Design review of a nanobody against a Halomonas NifU-like protein

The target is the NifU-like N terminal domain-containing protein from Halomonas.

Target sequence: MTRPEALTRTLRLPDCLERGLRTRRAPPLPHLGEWVEMPQGLRARFSVAIRDDALADVRFEATPCATLVAYCQALAEHETERPLHATPGLDAKGLANLLHGVPPIRQGRAILAVAALRAALKMTTKEPSP

Starting nanobody, numbered sequentially along the chain: QLQLVETGGGLVKPGGSLRLSCVVSGFPVSDLALAWVRQAPGKELEWVSTINVPDMVLYYEDSVRGRFTISTDNAKNTLYLQMSSLKPEDTAVYYCARANPDEPRDIGLFGPWGQGTQVTVSS

Structure prediction before any mutation:
Amino acid sequence: MTRPEALTRTLRLPDCLERGLRTRRAPPLPHLGEWVEMPQGLRARFSVAIRDDALADVRFEATPCATLVAYCQALAEHETERPLHATPGLDAKGLANLLHGVPPIRQGRAILAVAALRAALKMTTKEPSP
Amino acid sequence: QLQLVETGGGLVKPGGSLRLSCVVSGFPVSDLALAWVRQAPGKELEWVSTINVPDMVLYYEDSVRGRFTISTDNAKNTLYLQMSSLKPEDTAVYYCARANPDEPRDIGLFGPWGQGTQVTVSS
């Protein structure tokens, strides 16, 4: 299932943050990625569920930094239902363009979110973690 | 030509700390992904940690997370591994290497390598 093009242009930081704070509480999905980190104690990890060769669900855990939580949530929403092999995933530049309202000095945190999702995607060729 | 030289190994008691250095020449570390890999006596190479310096993204093997810190000093073109809460099982020869940023823990894609520095953790 392909995500609508319009979704990629309208995400706002407060909206993603509010949803992301709720989503963070959910338990991990079967394909659990490793923690990925940046200096200053920032870290994130994603977990994913696969159905019909597409991402059925995408969850994350992250340092409770507003911009990191918002990036992880925006990425999770963008990637949910993406066909894994038919379309490329969102890169860090695309994520930074998708989420409005992040000061330029903090936009590098999109890199962390994308790296953490990619780590979880590598686990889709392995047995799910308990 | 890219060259790497490790220093800072030695003998330390359990619970102690040690900082390894890897001086890099030929390329600025700010353009590289760099890793630490270790080999305990009689064992295979074990990946320890990788830093993708351009993006400032860090990766750690589970048994060292929280105890070891990877970093660089770009002005000195040097990679570091700060080791704390050392255990006897950390005893190994420690190597630095250029890593692959797309596969940060895949030792088979690393190179060139340094010659290694010995760390011995013993009471």
């Amino acid at each position: 299932m392909t995500r609508p093009e319009a979704l990629t242009r309208t995400l706002r930081l407060p909206d993603c943050l509010e949803r992301g704070l709720r989503t963070r509480r959910a338990p991990p999905l079967p394909h659990l990625g490793e923690w990925v980190e940046m200096p200053q104690g920032l870290r994130a990890r994603f977990s994913v569920a696969i159905r019909d060769d597409a991402l059925a669900d995408v969850r994350f855990e992250a340092t409770p930094c507003a911009t990191l939580v918002a990036y992880c949530q925006a990425l999770a929403e963008h990637e949910t239902e993406r066909p894994l092999h038919a379309t490329p995933g969102l890169d860090a530049k695309g994520l930074a363009n998708l989420l409005h309202g992040v000061p330029p000095i903090r936009q590098g945190r999109a890199i962390l979110a994308v790296a953490a999702l990619r780590a979880a995607l590598k686990m889709t060729t392995k047995e799910p973690s308990p | 030509q890219l060259q790497l030289v490790e220093t800072g190994g030695g003998l330390v008691k359990p619970g102690g700390s040690l900082r390894l250095s890897c001086v890099v020449s030929g390329f600025p570390v700010s353009d590289l992904a760099l890793a630490w890999v270790r080999q305990a006596p009689g064992k295979e190479l074990e990946w320890v940690s990788t830093i993708n310096v351009p993006d400032m993204v860090l990766y750690y093997e589970d048994s060292v997370r929280g105890r070891f810190t990877i970093s660089t000093d770009n002005a000195k073109n040097t990679l570091y591994l700060q080791m704390s809460s050392l255990k006897p099982e950390d005893t190994a020869v420690y190597y630095c290497a250029r890593a692959n940023p797309d596969e940060p823990r895949d030792i088979g894609l690393f190179g060139p390598w340094g010659q290694g520095t010995q760390v011995t953790v013993s009471s």

All structures and effects on binding described here are computed, and none has been tested by experiment.

In trial 1, binding to the target, given D106->N, is predicted to drop. D106 sits in the binder's CDR3 and has no steady target contact. The change removes a negative charge while keeping a similar shape, and the variant has no reliable bound model, so the contacts do not explain the loss. The starting nanobody remains the parent sequence.

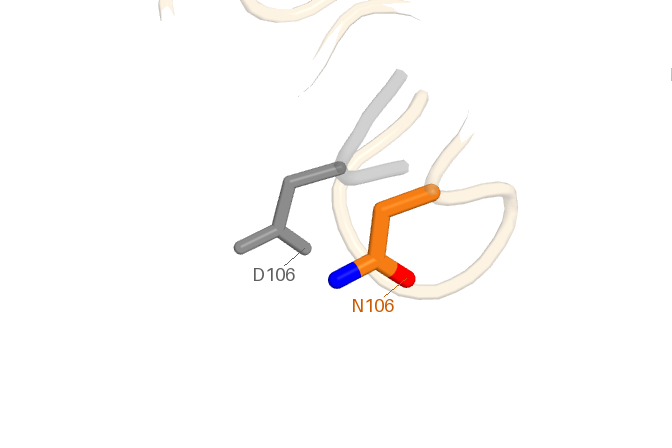
The binder's D106->N change is shown with the old side chain gray and the new one orange; target residues, blue in close-ups, are too distant to appear. Only one of the repeated predictions is pictured each time, with dashes for its possible hydrogen bonds; only those that persist from model to model count as bonds in the text.

In trial 2, predicted binding by the D55->F + M56->I + L58->Y variant trails far behind that of the parent sequence. In the parent's CDR2, D55 rests against target I111 and M56 against target P39, while L58 lies along target E37, M38 and P39 and forms a backbone hydrogen bond with E37. The variant cannot be placed with certainty. The added rings may crowd this patch, but no single change can be blamed from this trial.

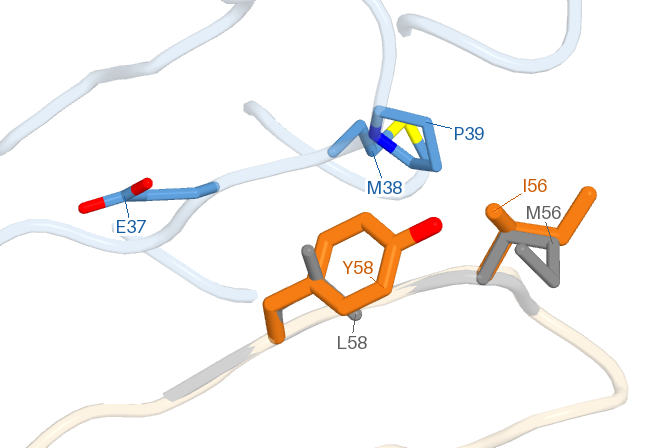
L58->Y + M56->I is overlaid on the parent pose beside target E37, M38 and P39.

In trial 3, with V57->W + D102->E + R105->H present, modeled binding appears greatly diminished. The parent's V57 only grazes target V36, E37, M38, I111 and A115. In CDR3, D102 has a backbone hydrogen bond to target K122, and R105 a salt bridge to target E34. No dependable complex emerges for the variant. Tryptophan may be too large, or histidine too short and weakly charged to replace arginine, but these effects cannot be separated.

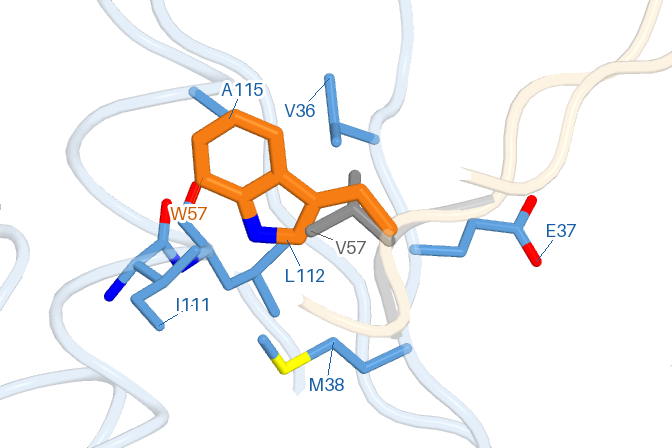
V57->W is overlaid on the parent pose among target V36, E37, M38, I111, L112 and A115.

In trial 4, binding with D55->K + Y59->H + R105->Y is expected to drop sharply. The changes replace the binder residues that touch target I111, V36 and E34, respectively, and the variant's position is unresolved. Reversing a charge, shrinking a ring and removing a salt bridge could each contribute.

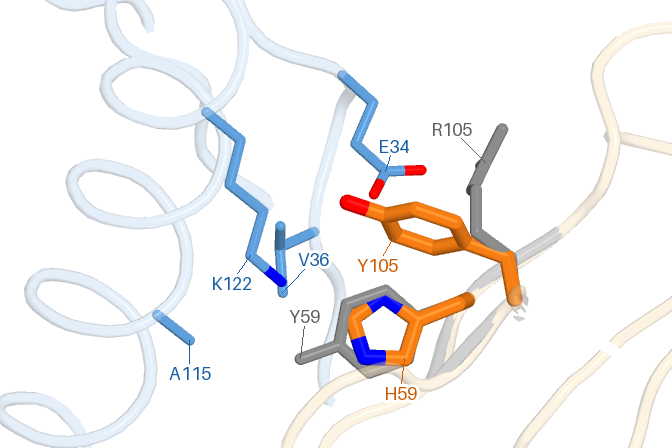
Y59->H + R105->Y is overlaid on the parent pose with target E34, V36, A115 and K122.

In trial 5, computed binding by the G108->R variant falls far short of the parent's. G108, in CDR3, makes no lasting contact with the target, and the variant has no clear binding mode. A long, charged side chain appears where there was none, but the contacts give no reason for the result.

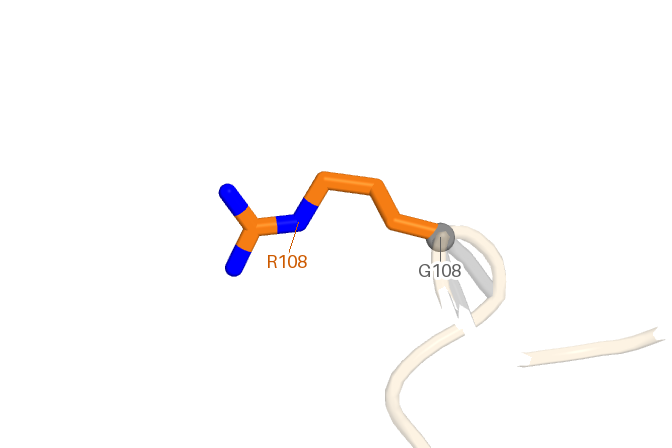
G108->R is overlaid on the parent pose, with no target residue near enough to draw.

In trial 6, in the presence of D55->L, predicted binding appears much weaker. Leucine looks like a natural partner for target I111, which the binder's D55 touches, yet the variant finds no reliable placement. Aspartate's small size or polarity may matter to the CDR2 loop more than a hydrophobic match would.

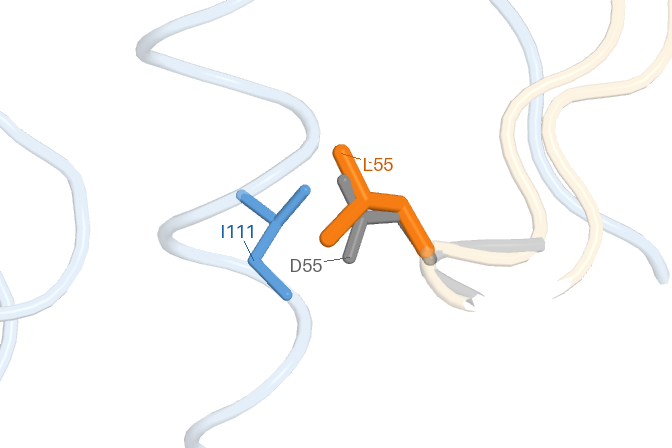
D55->L is overlaid on the parent pose next to target I111.

In trial 7, modeled binding, given L58->F, drops steeply. The binder's L58 fits against the target strand at E37, M38 and P39, where the two backbones hydrogen bond. Phenylalanine's contacts are uncertain. It is also hydrophobic, but its larger, rigid ring may hinder that close approach.

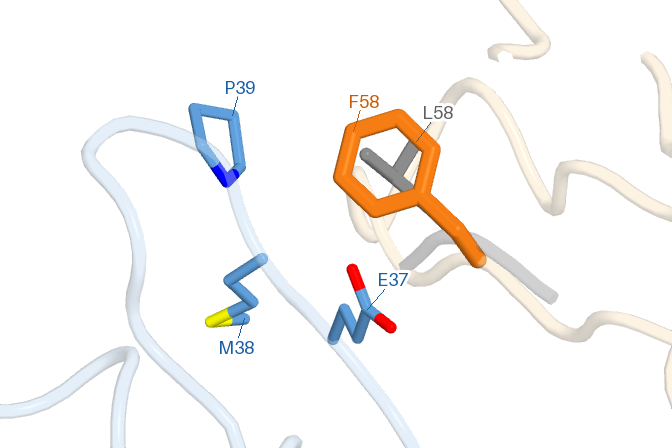
L58->F is shown with target E37, M38 and P39.

In trial 8, the Y59->R + E103->P + R105->N variant is predicted to bind far less well than the parent sequence. It gives up the ring lying against target V36 and the charges that pair with target K122 and E34, while proline restricts the CDR3 backbone. Any of these could matter, and there is no trustworthy bound structure to distinguish them.

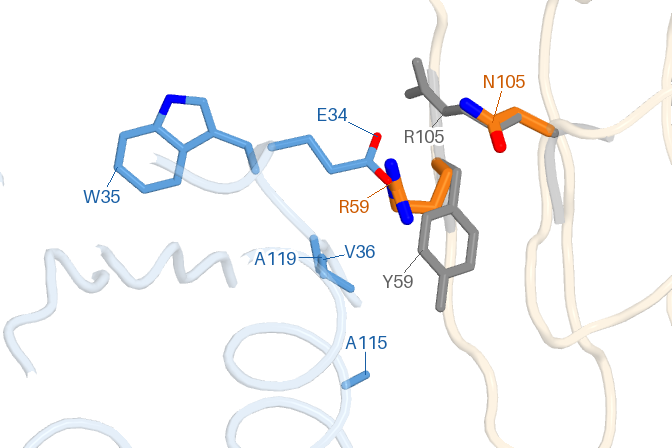
Y59->R + R105->N is overlaid on the parent pose near target E34, W35, V36, A115 and A119.

In trial 9, with L58->N present, computed binding appears greatly diminished. Asparagine is close to leucine in size but polar, and the variant has no settled position. Together with the phenylalanine result, this suggests that the target surface at E37, M38 and P39 favors both leucine's shape and its nonpolar character.

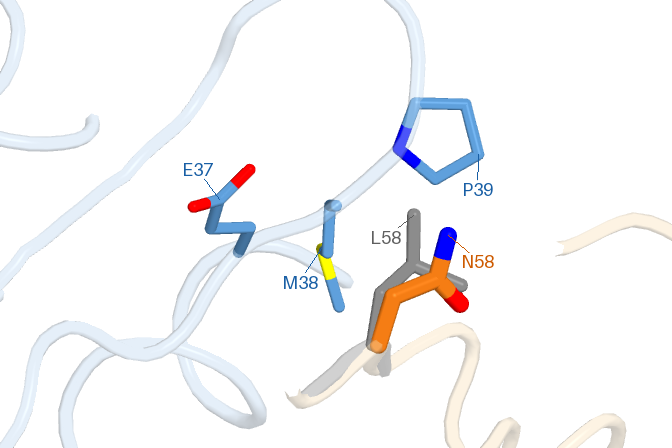
L58->N is overlaid on the parent pose against target E37, M38 and P39.

In trial 10, binding with L58->Y is predicted to drop sharply. Leucine's fit along the target strand again gives way to an uncertain complex, plausibly because a ring is too bulky here. This change alone suffices for a loss like that in trial 2, though its companions there may also be harmful.

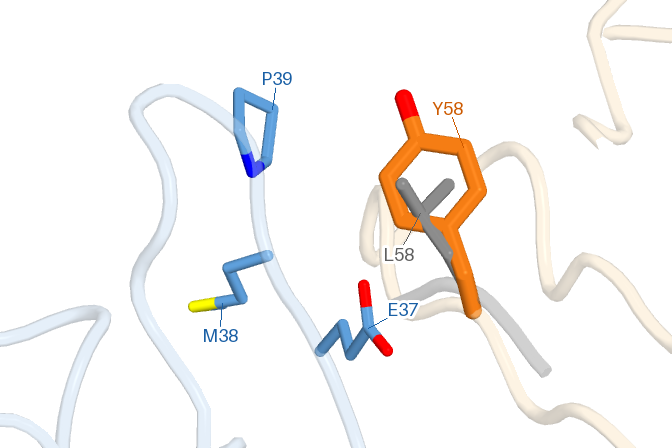
L58->Y is shown beside target E37, M38 and P39.

In trial 11, predicted binding by the E103->H variant trails that of the parent sequence. The binder's E103 forms a salt bridge with target K122, while histidine's contacts cannot be assigned. It probably gives up the charge pairing without supplying enough in return. The parent sequence is still the starting nanobody.

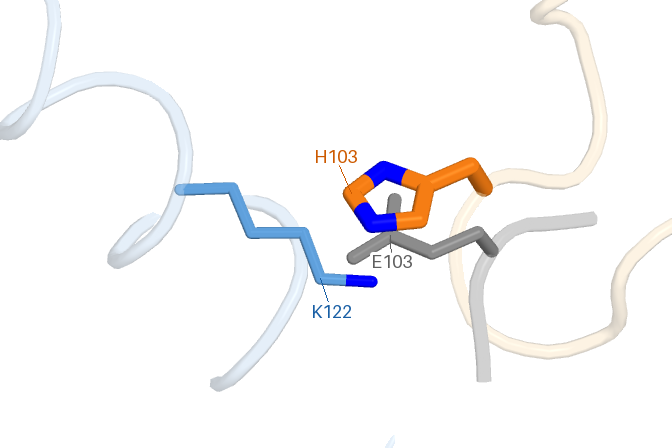
E103->H is shown with target K122.

In trial 12, in the presence of P104->Y, modeled binding appears greatly enhanced. Proline at this CDR3 position only brushes target K122. Tyrosine hydrogen bonds to target E34 and rests against target A119. The gain likely comes from a ring that covers the small alanine on the helix while its hydroxyl can reach a polar partner, and freeing the backbone from proline may also help. This variant becomes the parent sequence.

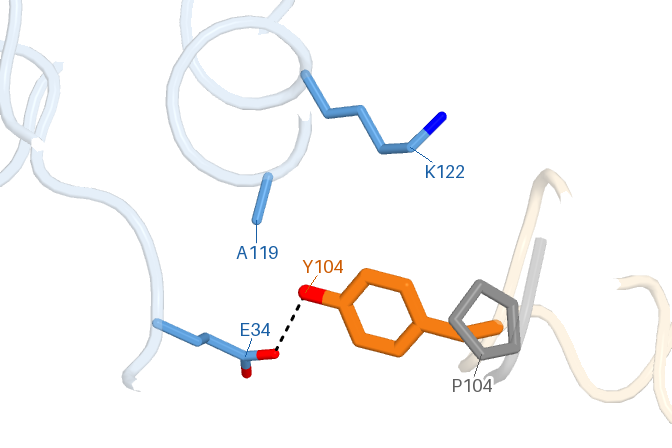
P104->Y is shown with target E34, A119 and K122.

In trial 13, binding of the new parent, given D55->Y, is expected to drop heavily. The parent's D55 still touches target I111, and the variant has no convincing bound arrangement. As with leucine, a larger, uncharged side chain seems a poor substitute for aspartate, and the change is discarded.

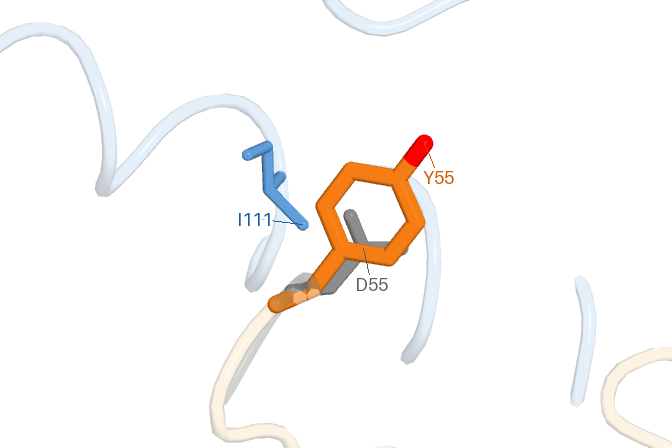
D55->Y is shown next to target I111.

In trial 14, predicted binding by the V57->L + D106->N + G108->R variant surpasses that of the parent sequence. Where the binder's V57 leans only on target A115, L57 reaches target V36, M38, I111, L112 and A115, spanning strand and helix. Its neighbor L58 also regains contact with target P39. Binder positions 106 and 108 have no steady target contact before or after.

Better filling of this hydrophobic patch is the likeliest explanation, especially as the other two changes were each unfavorable alone. However, those trials preceded P104->Y, and V57->L is never tried by itself, so the credit remains uncertain. All three changes carry forward.

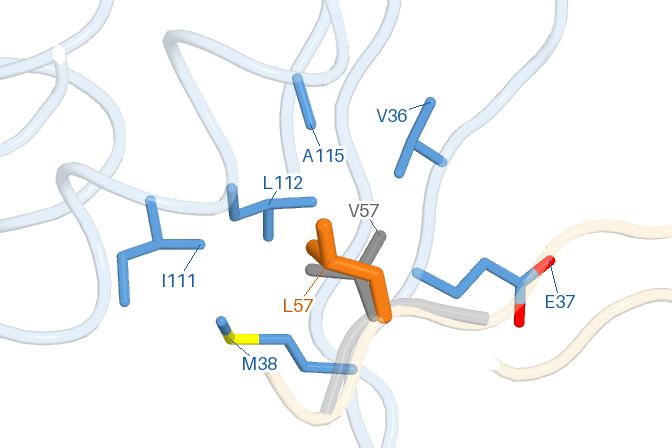
V57->L is shown among target V36, E37, M38, I111, L112 and A115.

In trial 15, with E103->Y present, computed binding appears enhanced. The salt bridge to target K122 is replaced by tyrosine packing against target K122, E127 and P128. Nearby, binder N106 gains a hydrogen bond to target E127, and binder R108 and L109 settle against target P130. This broader contact with the target's C-terminal tail seems to outweigh the lost charge pair. Histidine brought no such benefit, although it was tried in a different CDR3. The change is kept.

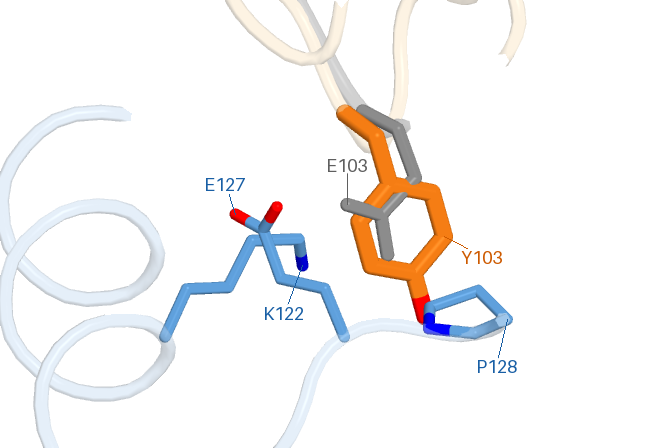
E103->Y is shown with target K122, E127 and P128.

The best design carries V57->L + E103->Y + P104->Y + D106->N + G108->R. It is predicted to bind far better than the starting nanobody, with a well-defined modeled interface.

Final sequence: QLQLVETGGGLVKPGGSLRLSCVVSGFPVSDLALAWVRQAPGKELEWVSTINVPDMLLYYEDSVRGRFTISTDNAKNTLYLQMSSLKPEDTAVYYCARANPDYYRNIRLFGPWGQGTQVTVSS

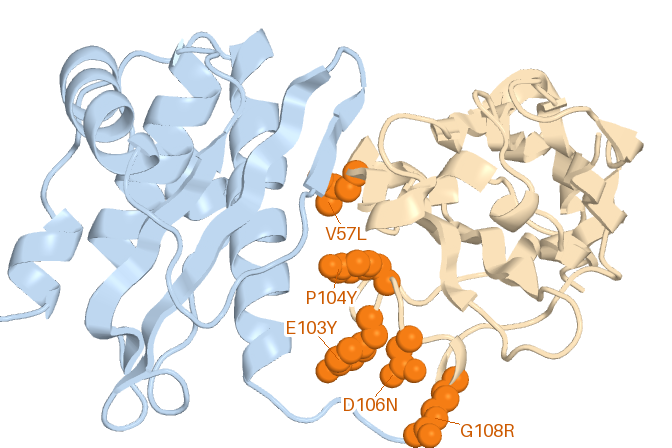
The final complex is shown with the target pale blue, the binder pale orange and the side chains that differ from the start as orange spheres.

The predictions favor a binder that holds the target's V36 to P39 strand and the adjacent helix with CDR2. That means a small, polar aspartate at binder position 55, leucine at 57 against target M38, I111, L112 and A115, and leucine at 58 with its backbone bonded to target E37. Binder M56, Y59 and Y60 add packing along the strand, and binder R65 pairs with target E37, though none is varied alone. In CDR3, they favor tyrosine at 104 for target E34 and A119, and tyrosine at 103 for target K122 and the tail, with binder D102 and R105 retained beside them.

The predictions argue against leucine or tyrosine at binder position 55, rings or asparagine at 58, and histidine at 103. Tryptophan at 57 and replacements of R105 are suspect, but appear only in combinations. Binder N106 and R108 seem to depend on context: each is unfavorable alone in the starting nanobody, and they reach the target's tail only once Y103 is present.